Mutating an antibody Fv against a Nocardia DUF2945 domain protein

The target is a DUF2945 domain-containing protein from Nocardia, and the binder is an antibody Fv, a heavy and a light variable domain.

Target sequence: MFDKLAVGDSVAWWADSHGRGVEAHDPKAVLRSGRVVSVHHHPTEPNRVVACLVECRAPAAGVYIATIRPDQGHQPTVLTRADDH

Starting design, heavy then light, each chain numbered sequentially from its first residue: VH: QVQLVQSGAEVKKPGASVKVSCKASGYTDDIYTISWVRQAPGQGIEWMGWIIHDIGRTNYAQKVQGRVTMTTDRSTSTAYMDLRSLRSDDTAVYYCARAPLDGGDYVPYRGGMEVWGQGTTVTVSS VL: DVVMTQSPLSLPVTLGQPASISCRSSQSLLDSNGDTYLNWFQQRPGQSPRRLIYKVSNRASGVPDRFSGSGSGTDFTLKISRVEAEDVGFYYCMQNLQPPFTFGGGTKVEIK

In silico complex, binder last:
């Protein structure tokens, strides 16, 4: 899931009000989405993604950067691949 | 434990530029922000801007916009602040500070300024 | 810009006695995520600043429990329950809800 993310992908995930990853049916869950702007791999495990920065847009707040991490329970779904025709 | 070590003191004339370095050691997480602040003699603390280390995205305070460039070198874990067209009111101690990605925040710059460099004194005099 | 106003500017204290520093922001520091982005920093004489408190009331690692933060919205307080000699220096509040990040003017704590 994380290991398939690439820069430019559009992704969505569920998080609570503190930004922790939660399941979609969690009463506290809020859907977040954005475009991947960086992908960080474990320094000795090149296929293991440890974090991504995601550029997000909100109507009131404008553009901002969120961090998604497997160790914080984020489970991103790819909506659109950067490289799809 | 992370330590931030800054470059040494500088004496400059008005119109010159200065480039201050900030090297991180001890911690290997490369997803963080480096903020730069300054403190004029006998004065409070003024924020100058931040840079997201891994993507190089910056946000500069309006007062220094156009005169400042912040960069990073990921291979050496070093951040740089370059301030141009120096004026006497730029005389200050310049600090770098690291905002870690902890506390459950998903926005890297909202981790605060937990770790501070020792400061770099820049004196601008004619 | 969010204006941060501290009081008092100077706070002479007696060793072993409590101290209290006030910080007021020109607008709420509460984010829609439920967190409030107010920090306190200590700057001992001749040293760089050190974070004491983040998100109003959370002590940073290694900070003694005699330091506590409280408040909400626009009004915040740093308390030192029993002042020790090592607590001399300047204290600053700071908001990091939105750029430009802004500091209070500082409070000098000194032993009388």
């Amino acid at each position: 899931m994380f290991d398939k993310l690439a820069v430019g992908d559009s992704v969505a995930w569920w998080a609570d009000s503190h930004g922790r990853g939660v399941e979609a049916h969690d009463p506290k869950a809020v859907l977040r989405s954005g475009r991947v702007v960086s992908v960080h791999h474990h320094p000795t495990e090149p296929n293991r993604v440890v974090a991504c920065l995601v550029e997000c847009r909100a109507p009131a707040a404008g553009v901002y950067i969120a961090t998604i991490r497997p160790d914080q329970g984020h489970q991103p779904t790819v909506l659109t691949r950067a490289d799809d025709h | 434990q992370v330590q931030l070590v800054q470059s040494g003191a500088e004496v400059k004339k008005p119109g010159a530029s200065v480039k201050v370095s900030c090297k991180a050691s001890g911690y290997t997480d490369d997803i963080y922000t480096i903020s730069w602040v300054r403190q004029a003699p006998g004065q409070g603390i003024e924020w100058m801007g931040w840079i997201i280390h891994d993507i190089g995205r910056t946000n500069y305070a309006q007062k220094v916009q156009g005169r400042v460039t912040m960069t990073t070198d990921r291979s050496t874990s070093t951040a740089y602040m370059d301030l141009r067209s120096l004026r006497s009111d730029d005389t200050a101690v310049y600090y770098c500070a690291r905002a870690p990605l902890d506390g459950g925040d998903y926005v890297p710059y909202r981790g605060g300024m937990e770790v501070w460099g020792q400061g770099t004194t820049v004196t601008v005099s004619s | 810009d969010v204006v941060m106003t501290q009081s008092p500017l100077s706070l002479p204290v007696t060793l072993g006695q409590p101290a209290s520093i006030s910080c007021r922001s020109s607008q709420s520091l509460l984010d829609s995520n439920g967190d409030t982005y107010l920090n306190w920093f200590q700057q001992r004489p001749g040293q760089s600043p050190r974070r004491l408190i983040y998100k109003v009331s959370n002590r940073a690692s290694g900070v003694p429990d005699r330091f506590s933060g409280s408040g909400s919205g626009t009004d915040f307080t740093l308390k030192i329950s029993r002042v020790e000699a090592e607590d001399v220096g300047f204290y600053y509040c700071m908001q990091n809800l939105q750029p430009p990040f802004t500091f209070g003017g500082g409070t000098k704590v000194e032993i009388k």

Every structure and every binding outcome below is computed; no affinity has been measured, so the verdicts are predictions.

1. Mutant heavy p.Asp54Leu: predicted affinity is decreased relative to the baseline, here the starting design. Asp54 sits in CDR-H2, where it hydrogen-bonds to the target's Ser38 and His40 and also packs against His40. The model finds no trustworthy placement for the mutant, so Leu54 has no contacts to compare. A likely reason is lost polarity: leucine's side chain cannot hydrogen-bond to either residue. The baseline keeps Asp54.

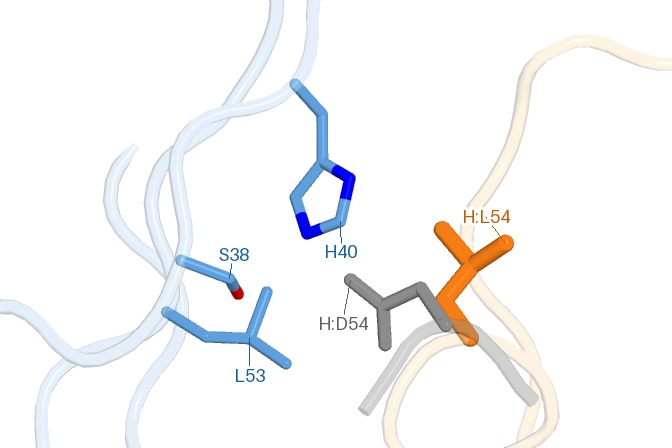
Heavy p.Asp54Leu, with the old side chain in gray, the new one in orange and the target's Ser38, His40 and Leu53 in blue. Each close-up shows one of several predicted models, with close polar atoms joined by dashes; the text counts only contacts that most of the models share.

2. In the heavy p.Asp30Glu/p.Ile55Val mutant, recognition of the target is predicted to be poorer. In the baseline, Asp30 in CDR-H1 hydrogen-bonds to the target's His40, while Ile55 in CDR-H2 packs on its Leu53. No reliable pose emerges for the mutant. Both mutations preserve the chemical character and alter the size, one side chain growing and the other shrinking, so the fit may be sensitive to size. The pair cannot say which change matters more, and the baseline is unchanged.

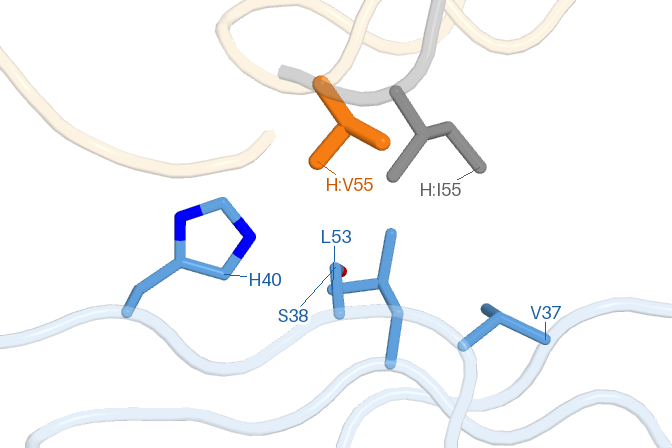
Heavy p.Ile55Val beside the target's Val37, Ser38, His40 and Leu53.

3. A comment on heavy p.Asp29Gly/p.Ile31Pro: together, these CDR-H1 mutations are predicted to help binding. Asp29 has no steady contact with the target; Gly29 lies loosely near His40, His41, Pro43 and Val50. Ile31 packs on the target's His40 and Leu53, and Pro31 keeps both and adds Ala51. Nearby, heavy Asp30 gains a salt bridge with the target's Arg69, heavy Leu101 now packs on Leu53, and the backbone of light Asn33 hydrogen-bonds to His18. In exchange, heavy Asp54 loses its bond to Ser38 and heavy Tyr106 its packing on Ala66. The new pairing of opposite charges at Asp30 and Arg69 may contribute to the gain, though the two mutations are not separated here. The mutant becomes the baseline.

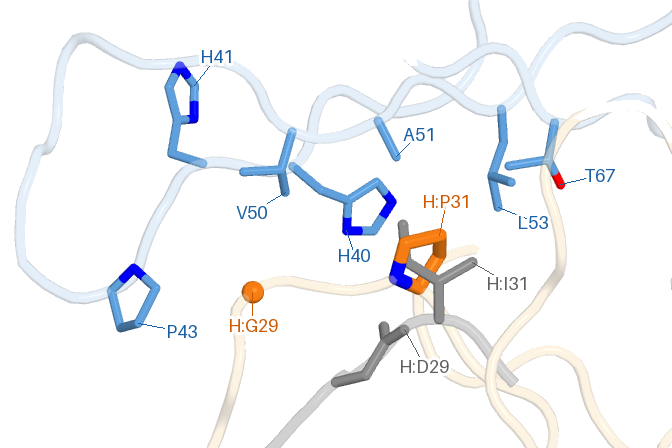
Heavy p.Ile31Pro and p.Asp29Gly near the target's His40, His41, Pro43, Val50, Ala51, Leu53 and Thr67.

4. Swapping in heavy p.Pro108Phe is predicted to leave the binder about as good a binder of the target as before. Pro108, in CDR-H3, packs on the target's Ile65; Phe108 makes no steady contact at all. Elsewhere in the loop, the backbone of heavy Asp102 gains a hydrogen bond to the target's Thr67, and heavy Asp105 packs on Arg32. The simplest inference is that the proline's small apolar contact contributes little. The baseline keeps Pro108.

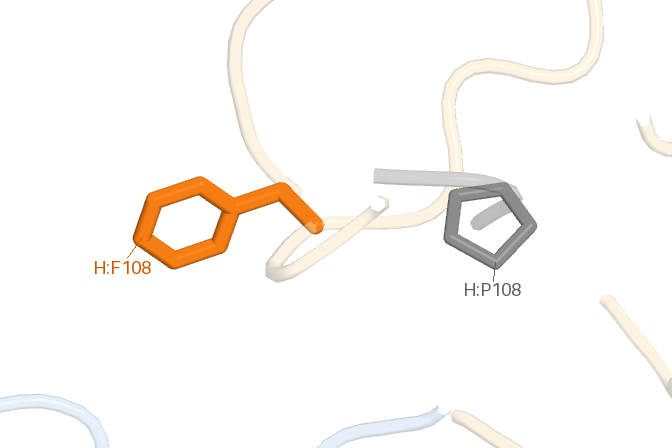
Heavy p.Pro108Phe, with the old binder laid onto the new pose and no target residue close enough to be drawn.

5. Mutant heavy p.Ile55Met: predicted affinity is greatly decreased relative to the baseline. In CDR-H2, Ile55 now packs on the target's Val37, Leu53 and Ile65, and Met55 touches the same three. The damage shows up in its neighbors: heavy Ile52 no longer packs on Ile65, and heavy Arg57 loses its salt bridge with the target's Glu55. Methionine is longer and more flexible than isoleucine, which may upset the arrangement around it. Ile55 stays in the baseline.

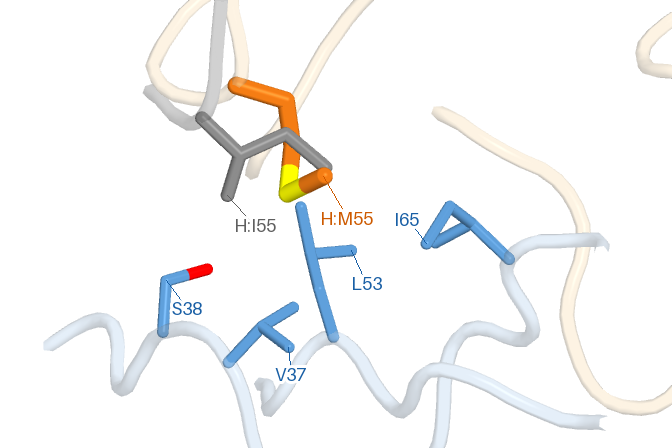
Heavy p.Ile55Met against the target's Val37, Ser38, Leu53 and Ile65.

6. In the heavy p.Pro108Leu mutant, recognition of the target is predicted to be essentially intact. As with phenylalanine, the CDR-H3 residue gives up its packing on the target's Ile65 and finds no steady contact in return. This time no new contacts appear elsewhere to make up for it. That supports the reading that the Pro108 contact is dispensable in this setting. The baseline does not change.

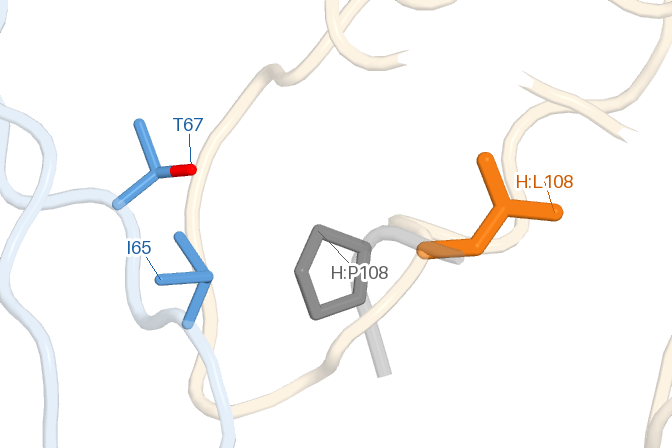
Heavy p.Pro108Leu near the target's Ile65 and Thr67.

7. A comment on heavy p.Pro31Arg/p.Ile55Pro/p.Pro108Ile: the combination is predicted to hurt binding badly. In the baseline, Pro31 packs on the target's His40, Ala51 and Leu53; Ile55 packs on Val37, Leu53 and Ile65; and Pro108 packs on Ile65. The mutant has no dependable pose, so the fate of these contacts is unknown. One plausible problem is Arg31, which brings a large, charged side chain to a place where a compact apolar one sits beside Ala51 and Leu53. Still, the three mutations are not separated, and the baseline stands.

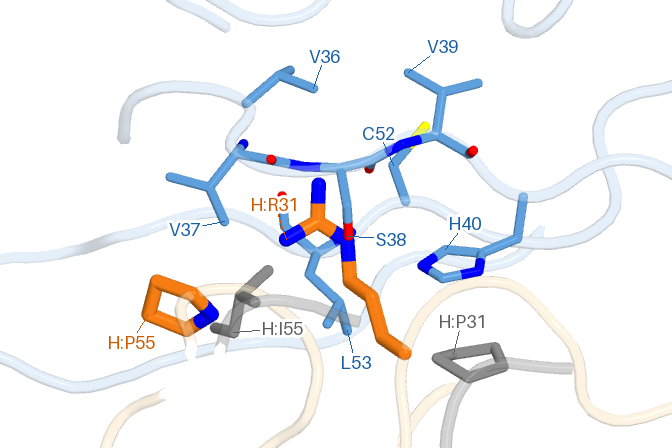
Heavy p.Pro31Arg and p.Ile55Pro, laid onto the earlier design's pose, near the target's Val36, Val37, Ser38, Val39, His40, Cys52 and Leu53.

8. Swapping in heavy p.Asp54Glu/p.Ile55Thr/p.Leu101Gln is predicted to leave the binder a far weaker binder of the target. Asp54 packs on the target's His40, Ile55 on Val37, Leu53 and Ile65, and Leu101, in CDR-H3, on Leu53. The mutant's placement is too uncertain to read new contacts from. Threonine and glutamine are more polar than the residues they replace, which probably suits this apolar patch poorly. How much each mutation costs, including the longer acid at 54, remains open. None is carried forward.

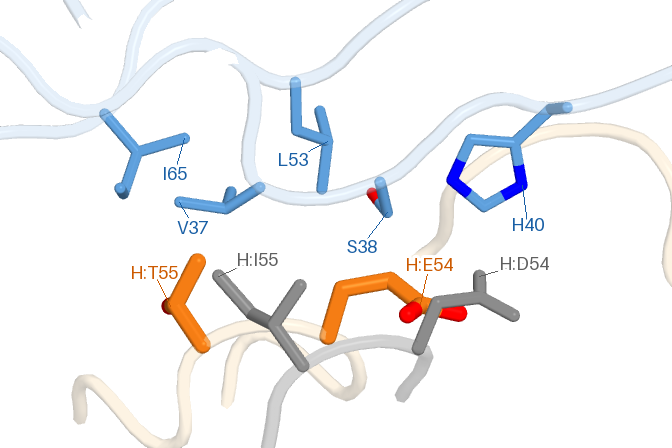
Heavy p.Ile55Thr and p.Asp54Glu by the target's Val37, Ser38, His40, Leu53 and Ile65.

9. Mutant heavy p.Tyr27Leu: predicted affinity is increased relative to the baseline. Tyr27, at the start of CDR-H1, only brushes the target's His40, His41 and Pro43, and Leu27 keeps just a light touch on Pro43. The contacts therefore do not explain the gain, since the mutant has fewer of them at this position. As a lone mutation, though, it can be credited with the predicted improvement. Leu27 enters the baseline.

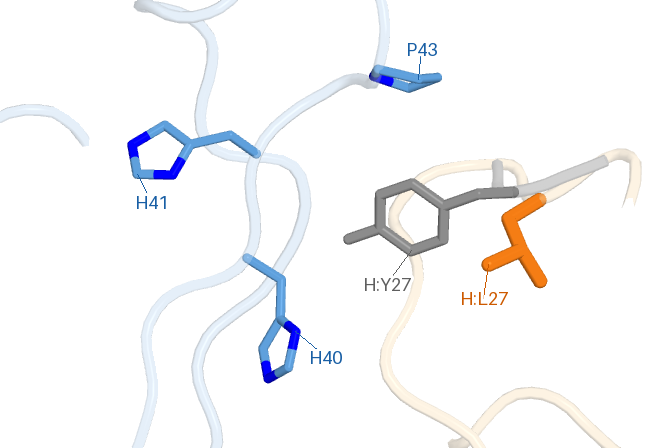
Heavy p.Tyr27Leu near the target's His40, His41 and Pro43.

10. In the heavy p.Pro31Ile mutant, recognition of the target is predicted to be far poorer. Ile31 in CDR-H1 packs on the same target residues as Pro31: His40, Ala51 and Leu53. Several contacts even appear, with heavy Asp54 bonding to Ser38, heavy Tyr106 pairing backbone to backbone with Thr67, and heavy Pro108 packing on Ile65. What disappears is the salt bridge between heavy Asp30 and the target's Arg69, along with heavy Leu101's packing on Leu53. Losing that charge pairing may outweigh the gains. The baseline retains Pro31.

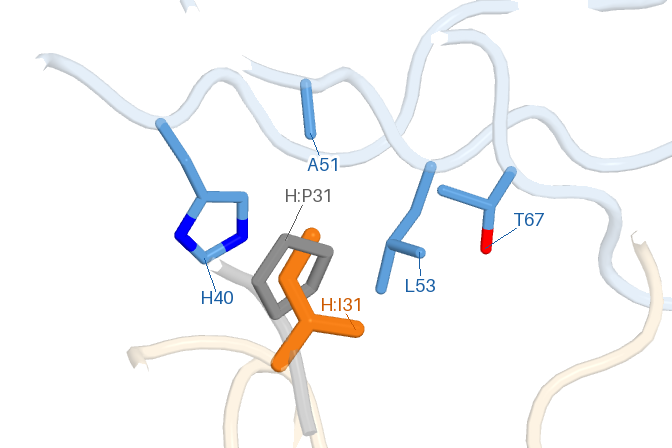
Heavy p.Pro31Ile with the target's His40, Ala51, Leu53 and Thr67.

11. A comment on heavy p.Gly29Asp/p.Pro31Ile: this pair is predicted to hurt binding severely. It restores the starting residues at both CDR-H1 positions, but with Leu27 in place. Gly29's loose contacts with the target's His40, His41, Pro43 and Val50 vanish, and Ile31 packs only on His40, no longer on Ala51 or Leu53. Heavy Asp30 trades its salt bridge with Arg69 for a hydrogen bond to His40, while heavy Asp54 regains Ser38 and heavy Pro108 regains Ile65. Again the lost charge pairing is a reasonable suspect. The baseline holds, and Gly29's own share stays unresolved.

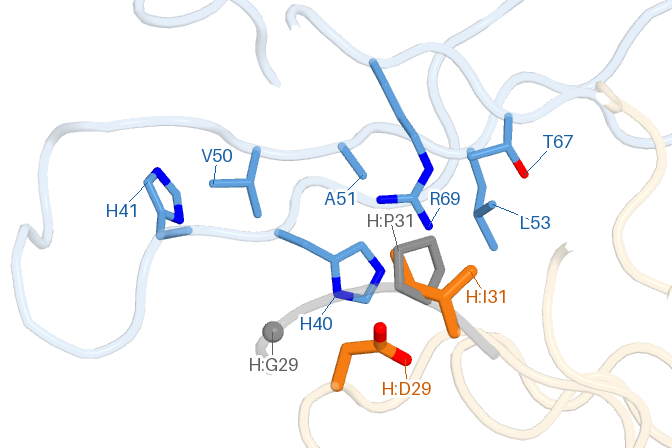
Heavy p.Pro31Ile and p.Gly29Asp around the target's His40, His41, Val50, Ala51, Leu53, Thr67 and Arg69.

12. Swapping in heavy p.Asp54Gly/p.Gly104Arg with light p.Asp35Gly is predicted to leave the binder a much weaker binder of the target. In CDR-H2, Asp54 packs on the target's His40, and Gly54 has no steady contact. In CDR-H3, Gly104 lies loosely near His18 and Gly19, and Arg104 near His18 and Gln72. In CDR-L1, Asp35 lightly touches His18, and Gly35 does not. Heavy Arg74's side chain gains a hydrogen bond to the backbone of the target's Val39, but heavy Ile55 loses Leu53. Removing two acidic side chains beside histidines may be part of the cost, though the mutations are not separated. The baseline stays put.

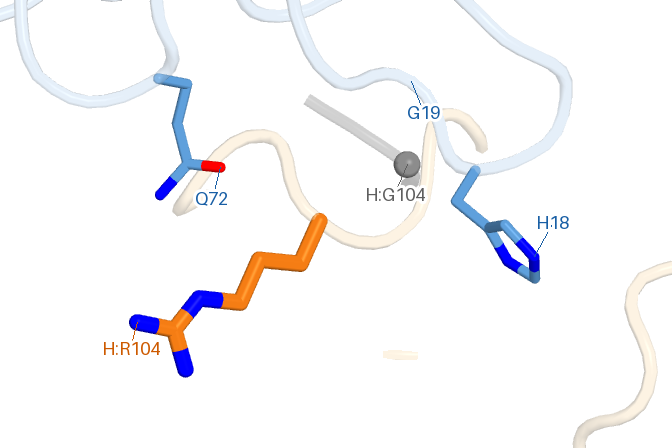
Heavy p.Gly104Arg near the target's His18, Gly19 and Gln72.

13. Mutant heavy p.Arg57Lys with light p.Asn33Gly: predicted affinity is decreased relative to the baseline. Arg57, in CDR-H2, forms a salt bridge with the target's Glu55; Lys57 packs on Ile65 instead. In CDR-L1, the backbone of residue 33 hydrogen-bonds to the target's His18 before and after, but glycine drops the side-chain packing on that histidine. The lost salt bridge is a plausible cause, and it shows that keeping a positive charge does not guarantee the pairing. The baseline keeps both original residues.

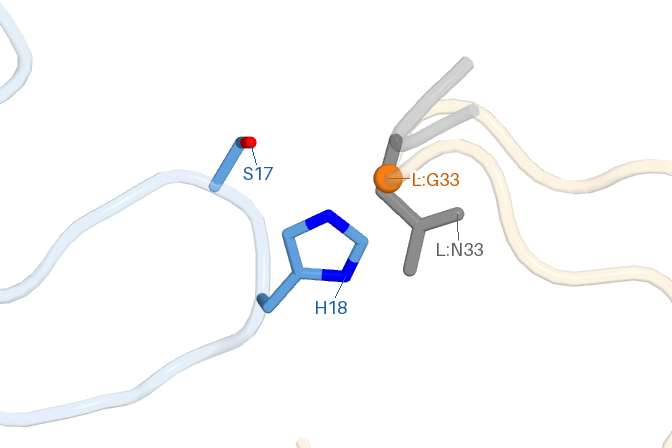
Light p.Asn33Gly beside the target's Ser17 and His18.

14. In the heavy p.Asp102Arg/p.Val107Asp mutant with light p.Asn33Asp, recognition of the target is predicted to be better. In CDR-H3, Asp102 gives up a backbone hydrogen bond to the target's Thr67, and Arg102 rests lightly near Arg69 and Gln72. Val107 has no steady contact, whereas Asp107 hydrogen-bonds to Thr67 and packs on it. Light Asp33 keeps the backbone bond to His18 but not the packing. Heavy Leu101's backbone also bonds to Arg69, and heavy Asp105 packs on Tyr64, while heavy Arg57 now lies close to the like-charged Arg35. Asp107's new polar contact may help, but no single mutation can claim the gain. All three join the baseline.

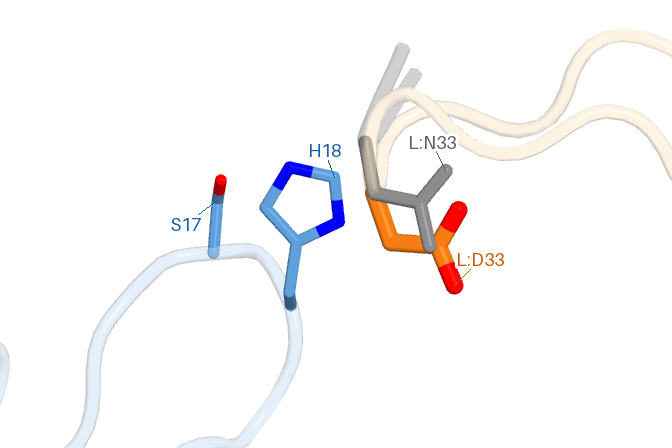
Light p.Asn33Asp beside the target's Ser17 and His18.

15. A comment on heavy p.Gly29Ser/p.Leu101Ile with light p.Gly34His: the set is predicted to hurt binding. Ser29's backbone gains a hydrogen bond to the target's His40, where Gly29 has only loose contacts. In CDR-L1, Gly34 grazes His18 and His34 packs on it. Heavy Leu27 also packs on Pro43, and heavy Arg102's backbone bonds to Arg69. In CDR-H3, Ile101 keeps its packing on Thr67 and its backbone bond to Arg69 but loses Leu53. That is the only contact lost, and the contacts as a whole do not clearly explain the decline. The baseline is unchanged.

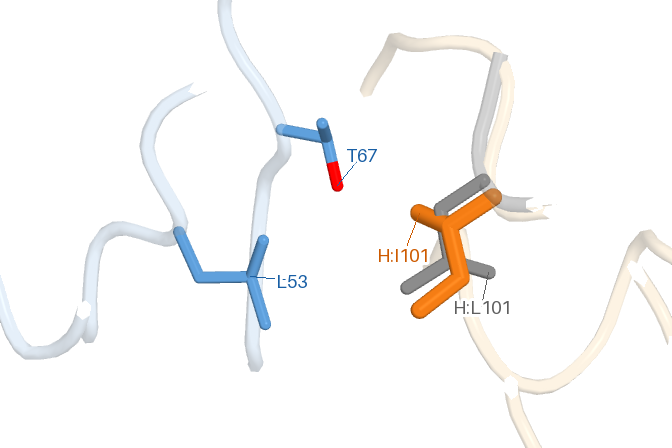
Heavy p.Leu101Ile near the target's Leu53 and Thr67.

The overall best is the mutant from trial 14, predicted to bind far better than the starting design. It carries heavy Leu27, Gly29, Pro31, Arg102 and Asp107, plus light Asp33.

Final design, heavy then light: VH: QVQLVQSGAEVKKPGASVKVSCKASGLTGDPYTISWVRQAPGQGIEWMGWIIHDIGRTNYAQKVQGRVTMTTDRSTSTAYMDLRSLRSDDTAVYYCARAPLRGGDYDPYRGGMEVWGQGTTVTVSS VL: DVVMTQSPLSLPVTLGQPASISCRSSQSLLDSDGDTYLNWFQQRPGQSPRRLIYKVSNRASGVPDRFSGSGSGTDFTLKISRVEAEDVGFYYCMQNLQPPFTFGGGTKVEIK

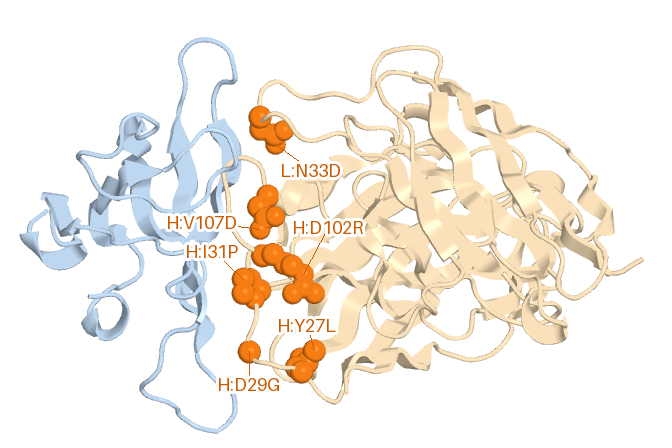
The whole final complex, with the target in pale blue, the binder in pale orange and the side chains that differ from the start as orange spheres.

What does this target want from a binder? The predictions favor compact apolar side chains over its patch of Val37, Ala51, Leu53 and Ile65. Heavy Pro31 and Ile55 carry much of that contact, with Ile52 and Leu101 alongside. Pro31 is clearly preferred to isoleucine once Gly29 and Leu27 are present, and methionine at 55 is strongly disfavored. Valine, threonine and proline at 55 also fared badly, but only in combinations.

Around the patch, the predictions favor matched charge and polarity. Heavy Asp30 suits the target's Arg69, Asp105 suits Arg32, and Arg57 suits Glu55; lysine at 57 looks like a poor substitute, though it was tested only alongside a light-chain change. Heavy Asp54 should stay an aspartate beside His40: leucine alone is worse, and glutamate and glycine appear only in losing combinations. Asp107 is a promising partner for Thr67, with its individual share unproven.

Some positions are more forgiving. Heavy Pro108 tolerates phenylalanine or leucine with little predicted change, and Leu27 helps for reasons the contacts do not reveal. On the light chain, Asp33 and Asp35 both hydrogen-bond to His18 in the final model, the former through its backbone, but neither has been tested alone. The main things to avoid are bulk or flexibility at heavy 55, and any change in CDR-H1 that costs Asp30 its salt bridge with Arg69.